A nanobody against the phosphocarrier protein HPr

The surface this nanobody covers on HPr, a phosphocarrier protein from Actinomycetes, is built from two helical stretches and the loops beside them. The helices present small and aliphatic side chains along with an arginine, while the loops add a histidine and charges of both signs.

The target sequence is MAERKVSVTSEVGLHARPAATFVQTAAKAPFDVTVAKAGGQPVNAKSILSVLALDVRQGESIVIRADGDGAEELLDQLAQIASAS

The starting nanobody is QVQLVESGGGSVQAGGSLRLSCAASGRTSSIFLYAWFRQAPGKERENVAVIIVENGKPYYAESVKGRFTISRDNAKNTVYLQMNSLKPEDTAVYYCAADDGYRGGGISPYNADYWGQGTQVTVSS

Structure prediction before any mutation:
């Protein structure tokens, strides 16, 4: 089980294009990927409805989890998308 | 400015079908995604389907997956929600919403760059 806590620095939070890119990247994985707002309940990172419903704003933290070959590399990519400058 | 106009709502018996339309007009080229939301009396507004404009990829709430299909006709700037196997629980006002990729306002039950006025769907047993 790989895990990454990320501060979301995107101006739009985890919405709009960052959210779509995040979900599409997660969807390429052959294993489950979850995302939660810090202290919150995890949701399916492959579902844009679930990700949008988290309503993650700039400056908030998320926790991303995945288990499988390449999970750490995926978490690096997802963290970069959430932290995009 | 974008204007969204829903149509196709009405009354049907359980097990029936309806097709909702959302006609988009104005500066639609900046729209990143379209969504359908619904709100039953006394309930929170909930997102039921999303379609991403650039690749046409649809997403659904679990409660409607397999029964509802979102699609878009590029030539008509119109988004559809095909609703099959309708249940009384699907009774709600259905809203079309759009998120402008440049405004960064987000899309949620309480916030979207553009909203339609809603169309009533009533499913009787």
């Amino acid at each position: 089980m790989a895990e990454r806590k990320v501060s979301v620095t995107s101006e739009v939070g985890l919405h709009a294009r960052p959210a779509a890119t995040f979900v599409q990247t997660a969807a390429k994985a052959p294993f489950d990927v979850t995302v939660a707002k810090a202290g919150g309940q995890p949701v399916n990172a492959k579902s844009i409805l679930s990700v949008l419903a988290l309503d993650v704003r700039q400056g908030e933290s998320i926790v991303i989890r995945a288990d499988g070959d390449g999970a750490e590399e995926l978490l690096d990519q997802l963290a970069q998308i959430a932290s995009a400058s | 400015q974008v204007q969204l106009v829903e149509s196709g709502g009405g009354s049907v018996q359980a097990g029936g079908s309806l097709r909702l339309s959302c006609a988009a007009s104005g500066r639609t080229s900046s729209i990143f995604l379209y969504a359908w939301f619904r709100q039953a009396p006394g309930k929170e507004r909930e997102n039921v389907a999303v379609i991403i404009v650039e690749n046409g990829k649809p997403y659904y709430a679990e409660s409607v997956k397999g029964r509802f299909t979102i699609s878009r006709d590029n030539a008509k700037n119109t988004v559809y929600l095909q609703m099959n196997s309708l249940k009384p629980e699907d009774t709600a006002v259905y809203y079309c919403a759009a998120d402008d990729g440049y405004r960064g306002g987000g899309i949620s039950p309480y916030n979207a760059d553009y909203w339609g006025q809603g169309t009533q769907v009533t499913v009787s047993s």

Residues are numbered sequentially along each chain, with no antibody numbering scheme. All structures and binding outcomes here are computed predictions, not measurements.

At the start, the binder's Phe32 in CDR1 rests on target Ala16, Arg17 and Ala20, and its Glu54 in CDR2 forms a salt bridge with that arginine. Binder Val50 and Tyr59, also in CDR2, cover target Ile48 and Leu49, with framework Asn47 against Leu49. In CDR3, Ile107 meets target Leu52. Each round mutates the binder, beginning from the best design so far.

The first round changes Leu33 to Val in CDR1 and Glu54 to Trp. The leucine grazes target Leu52, and the glutamate pairs with target Arg17. The variant is predicted to bind the target far worse, and no reliable pose emerges. Tryptophan cannot replace the charge pairing, a plausible cost, though the shorter side chain at 33 may also matter.

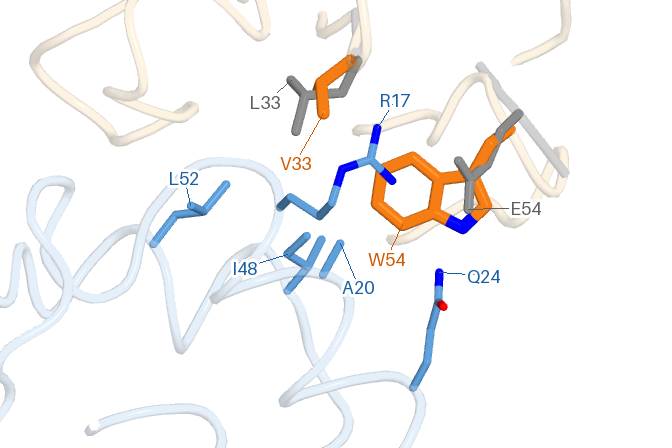
Glu54 to Trp and Leu33 to Val, laid onto the earlier pose near target Arg17, Ala20 and Leu52, with old side chains gray, new ones orange and target residues blue. Only one of the repeated predictions is pictured each time, with dashes for its possible hydrogen bonds; only those that persist from model to model count as bonds in the text.

Round two changes Ile31 to Thr, at a CDR1 position with no persistent target contact. The computed call is that binding is up by a large margin, and Thr31 is kept. The threonine makes no lasting contact either, but binder Ser108 now lies against target Asp55 and binder Pro109 against target Ala53. The effect appears indirect, perhaps a change in how the loops settle.

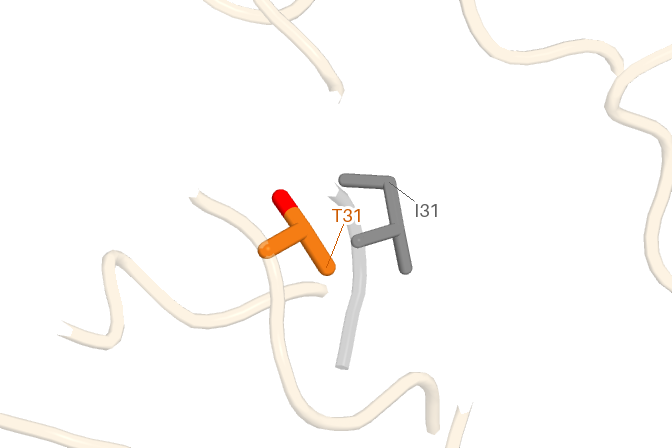
Ile31 to Thr, with no target residue close enough to draw.

Round three changes Lys57 to Glu in CDR2 and Tyr102 to Leu in CDR3. The lysine brushes target Gln24, and the tyrosine brushes target Glu11 and Val12. Against the best design so far, the variant wins on predicted affinity, and both mutations are carried forward. Glu57 has no regular partner and Leu102 keeps the same faint contacts, so the interface does not explain the gain.

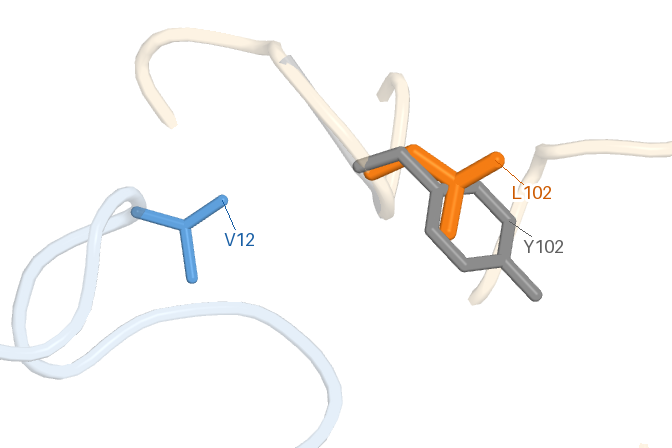
Tyr102 to Leu, beside target Val12.

Round four changes Leu102 to Glu and Ser108 to His, both in CDR3. The leucine skims target Glu11 and Val12, while the serine sits against target Asp55. Carrying these mutations, the nanobody is predicted to be a much weaker binder, and it has no dependable pose. Repulsion from target Glu11 or crowding by the histidine ring could be responsible; this round cannot separate them.

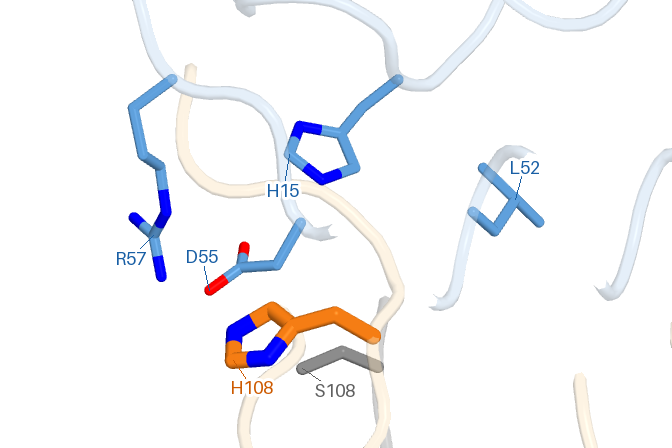
Ser108 to His, among target His15, Leu52, Asp55 and Arg57.

Round five changes Glu54 to Asp, shortening the side chain that pairs with target Arg17. The predicted effect is that binding gets neither stronger nor weaker, and Glu54 stays. Aspartate makes the same salt bridge, suggesting that the charge matters more than the exact reach.

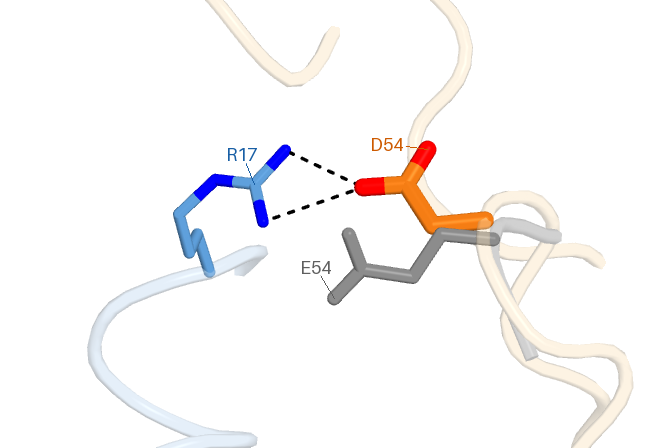
Glu54 to Asp, beside target Arg17.

Round six changes Arg103 to Tyr, where CDR3 lightly touches target Val12. This form of the binder is expected to grip the target about as tightly, and it is not adopted. Tyrosine makes the same glancing contact, so the position seems too peripheral for charge or aromaticity to count.

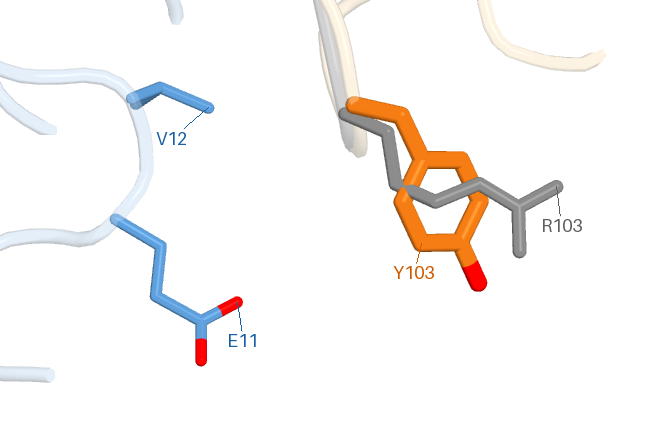
Arg103 to Tyr, near target Glu11 and Val12.

Round seven changes Tyr110 to Lys and Asn111 to Arg in CDR3. The tyrosine has no consistent contact, and the asparagine just reaches target Arg57. The variant is predicted to bind better and becomes the best design so far. Lys110 remains uninvolved, while Arg111 forms a salt bridge with target Asp55 and lies against target Arg57. The bridge may outweigh the repulsion between the arginines, although neither mutation is tested alone.

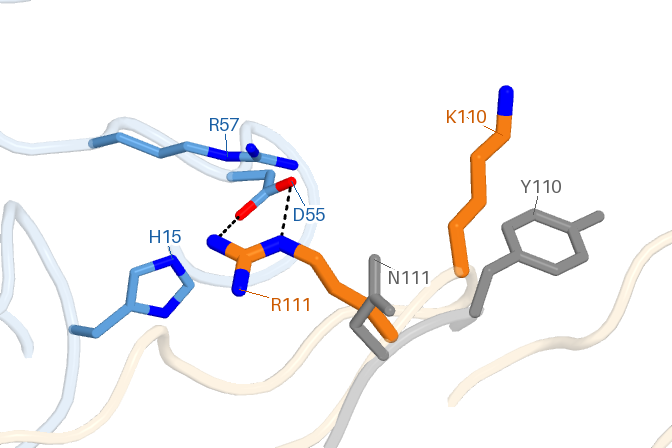
Asn111 to Arg and Tyr110 to Lys, near target His15, Asp55 and Arg57.

Round eight changes Phe32 to Ile and Tyr59 to Trp. The phenylalanine covers target Ala16, Arg17 and Ala20, and the tyrosine leans on target Ile48. The prediction is that binding is sharply down, with no trustworthy pose. One flat ring gives way to a branched side chain and the other grows, and either could spoil the fit against the helices.

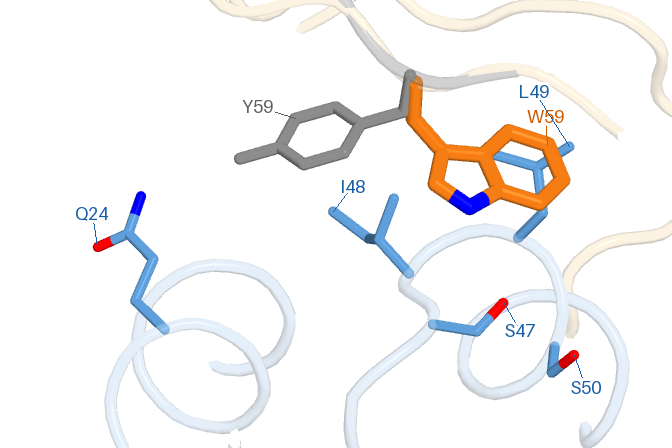
Tyr59 to Trp, laid onto the earlier pose near target Gln24, Ile48 and Leu49.

Round nine changes Gly104 to Ile and Gly106 to Ile in CDR3, where the glycines graze target Val12 and His15 respectively. Against the best design so far, the variant loses heavily on predicted affinity. The isoleucines make only faint contact. Binder Leu33 and Asp99 reach target Ala16, and Ser108 gains a hydrogen bond to target Asp55. However, the Glu54 salt bridge disappears, as does a hydrogen bond from the Ile107 backbone to target His15. Branched residues probably reshape the loop and shift the binder.

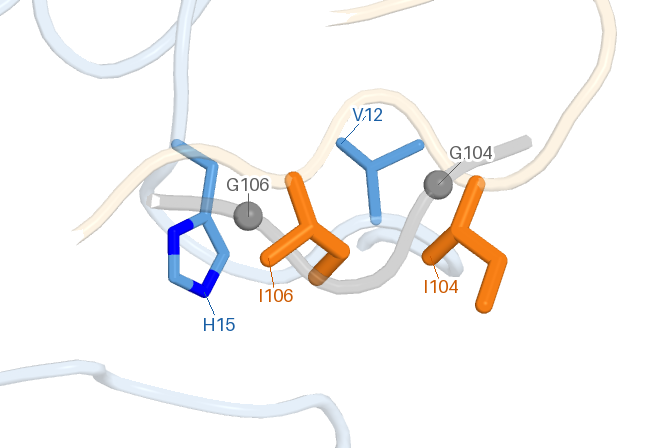
Gly104 to Ile and Gly106 to Ile, near target Val12 and His15.

Round ten changes Tyr59 to Arg and Arg111 to Glu. The tyrosine contacts target Ile48, and the arginine engages target Asp55 and Arg57. With these mutations, the nanobody is expected to be a far weaker binder, and its placement becomes uncertain. A charge beside a hydrophobic residue and an acid facing Asp55 are both plausible liabilities.

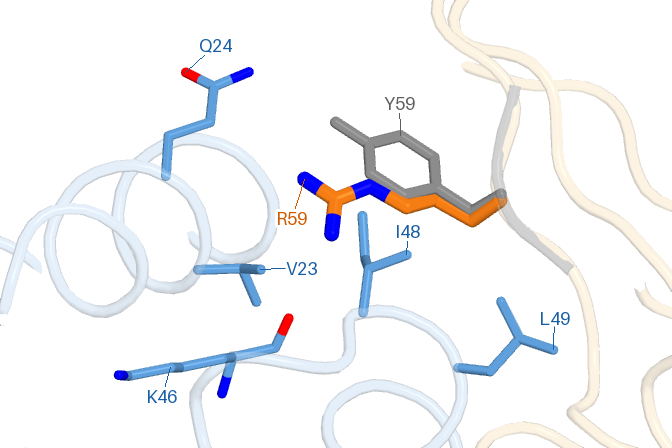
Tyr59 to Arg, laid onto the earlier pose near target Lys46, Ile48 and Leu49.

Round eleven changes Gly105 to Pro, at a CDR3 position that skims target His15 and Asp55. The predicted effect is that binding gets much weaker. Proline brushes target Val12 and His15, binder Leu33 settles on target Ile48 and Leu52, and binder Ile52 meets target Ala20, but Arg111 no longer rests on target Arg57. The proline ring may force a backbone shape that seats the binder less well.

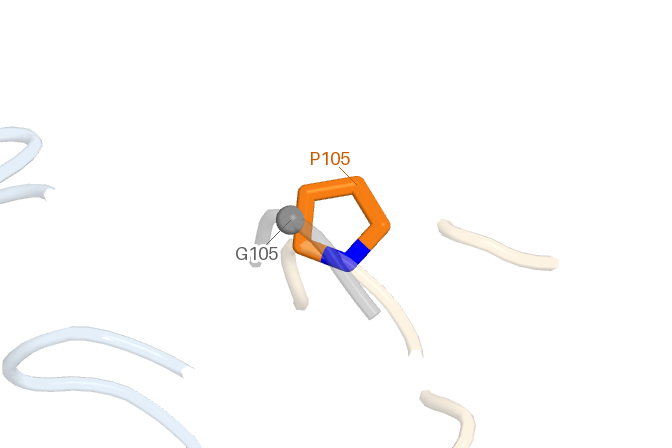
Gly105 to Pro, with no target residue near enough to show.

Round twelve changes Phe32 to Tyr and Ser108 to Arg. The old residues lie on the target's Ala16, Arg17 and Ala20 patch and on its Asp55, respectively. This form is predicted to grip far less tightly. Tyr32 loses Ala20. Arg108 bridges to Asp55 and presses on target His15 and the like-charged Arg57, while the salt bridges from Glu54 and Arg111 both vanish. New packing by binder Leu33, Tyr59 and Asp99 does not compensate. Arg108 seems to take over an existing partner, though the added hydroxyl at 32 may share the blame.

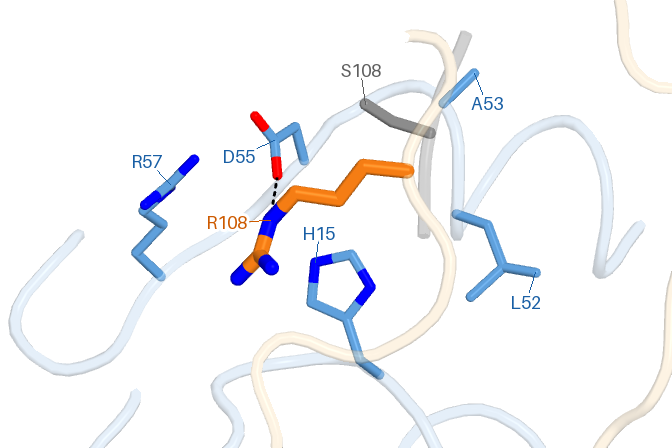
Ser108 to Arg, among target His15, Asp55 and Arg57.

Round thirteen changes Ile107 to Tyr and Ser108 to Val. The isoleucine's backbone bonds to target His15, and the serine adjoins target Asp55. The variant is modelled as binding far worse, without a settled pose. Extra bulk at 107 could displace the backbone, and valine offers the aspartate nothing polar.

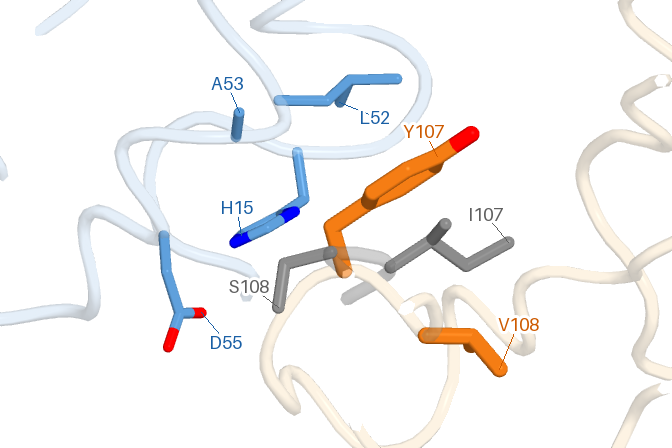
Ile107 to Tyr and Ser108 to Val, near target His15, Leu52 and Asp55.

Round fourteen changes Val50 to Leu, where CDR2 meets target Leu49. The computed call is that binding is flat, and Val50 stays. Leucine reaches target Ile48 as well, so this hydrophobic patch appears to accept a larger side chain without rewarding it.

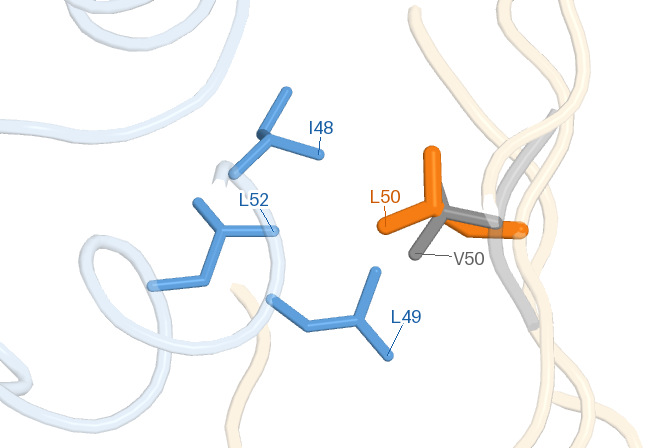
Val50 to Leu, against target Ile48, Leu49 and Leu52.

Round fifteen changes Gly104 to Tyr, at the glycine that grazes target Val12. Against the best design so far, the variant loses on predicted affinity. The ring also only grazes Val12, although binder Arg111 gains packing against target Asp55. The contacts do not explain the loss; the loop may favor glycine's backbone freedom here.

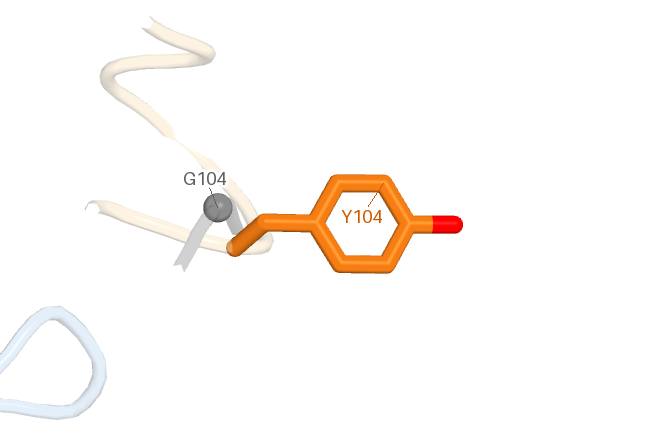
Gly104 to Tyr, with no target residue within drawing range.

Round sixteen changes Gly105 to Ser, close to target His15 and Asp55. Carrying serine, the nanobody is expected to bind no differently, and the glycine is retained. The light contacts persist, suggesting that the trouble with proline comes from its ring and that a small side chain fits.

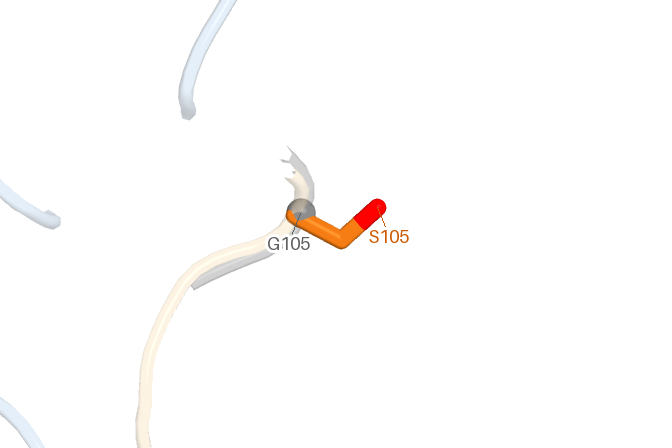
Gly105 to Ser, with no target residue close enough to appear.

Round seventeen changes Ile52 to Tyr in CDR2 and Gly106 to Asn in CDR3. They lightly touch target Ile48 and His15, respectively. The computed effect is that binding gets far weaker, and no convincing pose is found. Both mutations add bulk near the target, so either might obstruct a close approach.

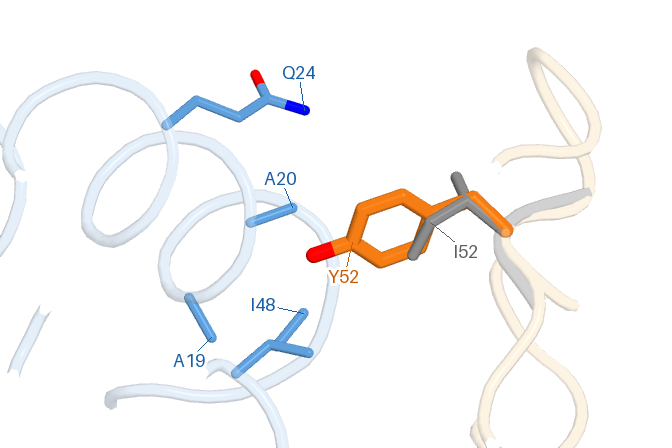
Ile52 to Tyr, laid onto the earlier pose near target Ala20, Gln24 and Ile48.

Round eighteen changes Phe32 to Trp and Glu54 to Asp. Both old residues engage target Arg17, and the phenylalanine also covers target Ala16 and Ala20. This form is expected to grip much less tightly, and its pose is unresolved. Since Asp54 alone was tolerated in an earlier design, tryptophan is the likelier cause, perhaps fitting this patch poorly.

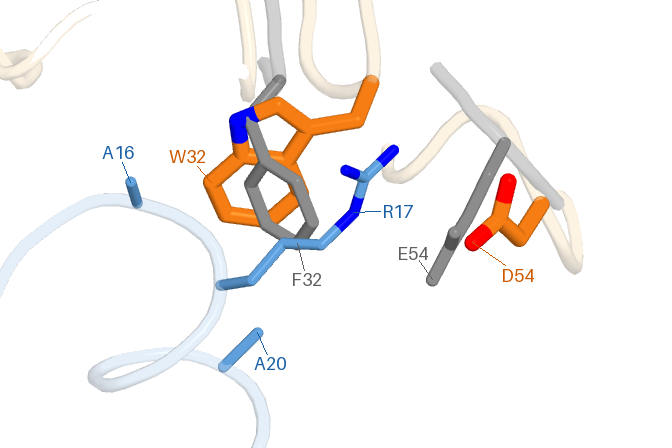
Phe32 to Trp and Glu54 to Asp, beside target Ala16, Arg17 and Ala20.

Round nineteen changes Leu102 to Glu alone, at the edge near target Glu11 and Val12. The variant is predicted to bind about as well, and Leu102 stays. Glutamate keeps the same slight contacts. This points to His108 as the problem in round four, although the surrounding design has since changed.

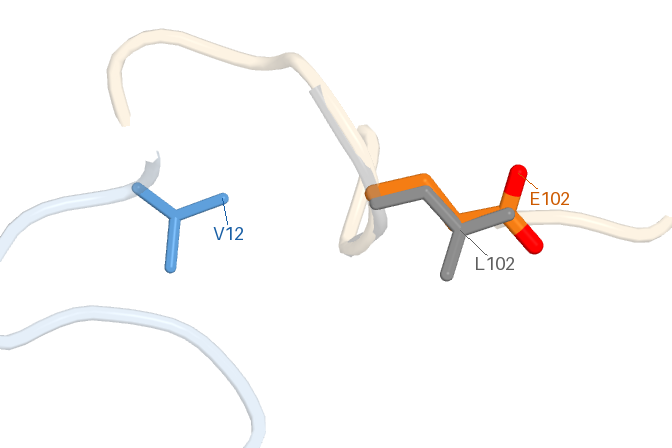
Leu102 to Glu, beside target Val12.

The best design overall is that of round seven, combining Ile31 to Thr, Lys57 to Glu, Tyr102 to Leu, Tyr110 to Lys and Asn111 to Arg. Its modelled interface is confident, and it is predicted to bind far better than the start.

Its sequence is QVQLVESGGGSVQAGGSLRLSCAASGRTSSTFLYAWFRQAPGKERENVAVIIVENGEPYYAESVKGRFTISRDNAKNTVYLQMNSLKPEDTAVYYCAADDGLRGGGISPKRADYWGQGTQVTVSS

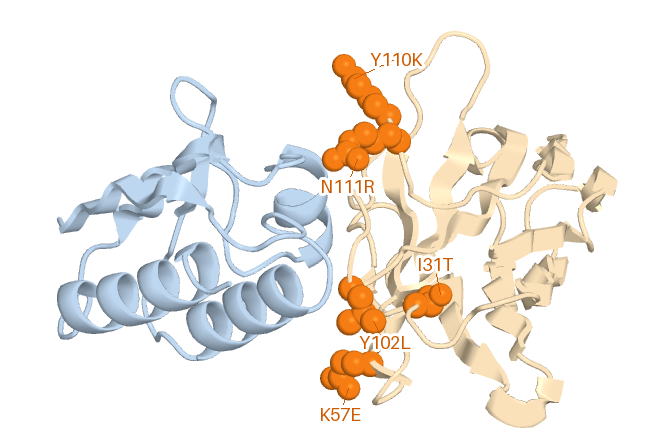
The final complex, with the target pale blue, the binder pale orange and the side chains that differ from the start as orange spheres.

The predictions favor a binder that packs against the target's helices and answers the charges on its Arg17 and Asp55. That means phenylalanine at binder position 32 over Ala16, Arg17 and Ala20, and an acid of either length at 54. Target Ile48 and Leu49 suit valine or leucine at 50, supported by Tyr59 and Asn47. In CDR3, the favored arrangement has the Ile107 backbone bonded to target His15, a small polar serine at 108, Pro109 on target Ala53, and arginine at 111 paired with Asp55. Threonine is preferred to isoleucine at 31 despite making no steady contact, while positions 102 and 103 tolerate quite different side chains.

The predictions disfavor bulk at 104 and proline at 105. They also argue against replacing Phe32, Tyr59, Gly106 or Ser108, though that evidence comes only from paired mutations. New contacts deserve caution when they come at the expense of established salt bridges or the backbone bond to target His15.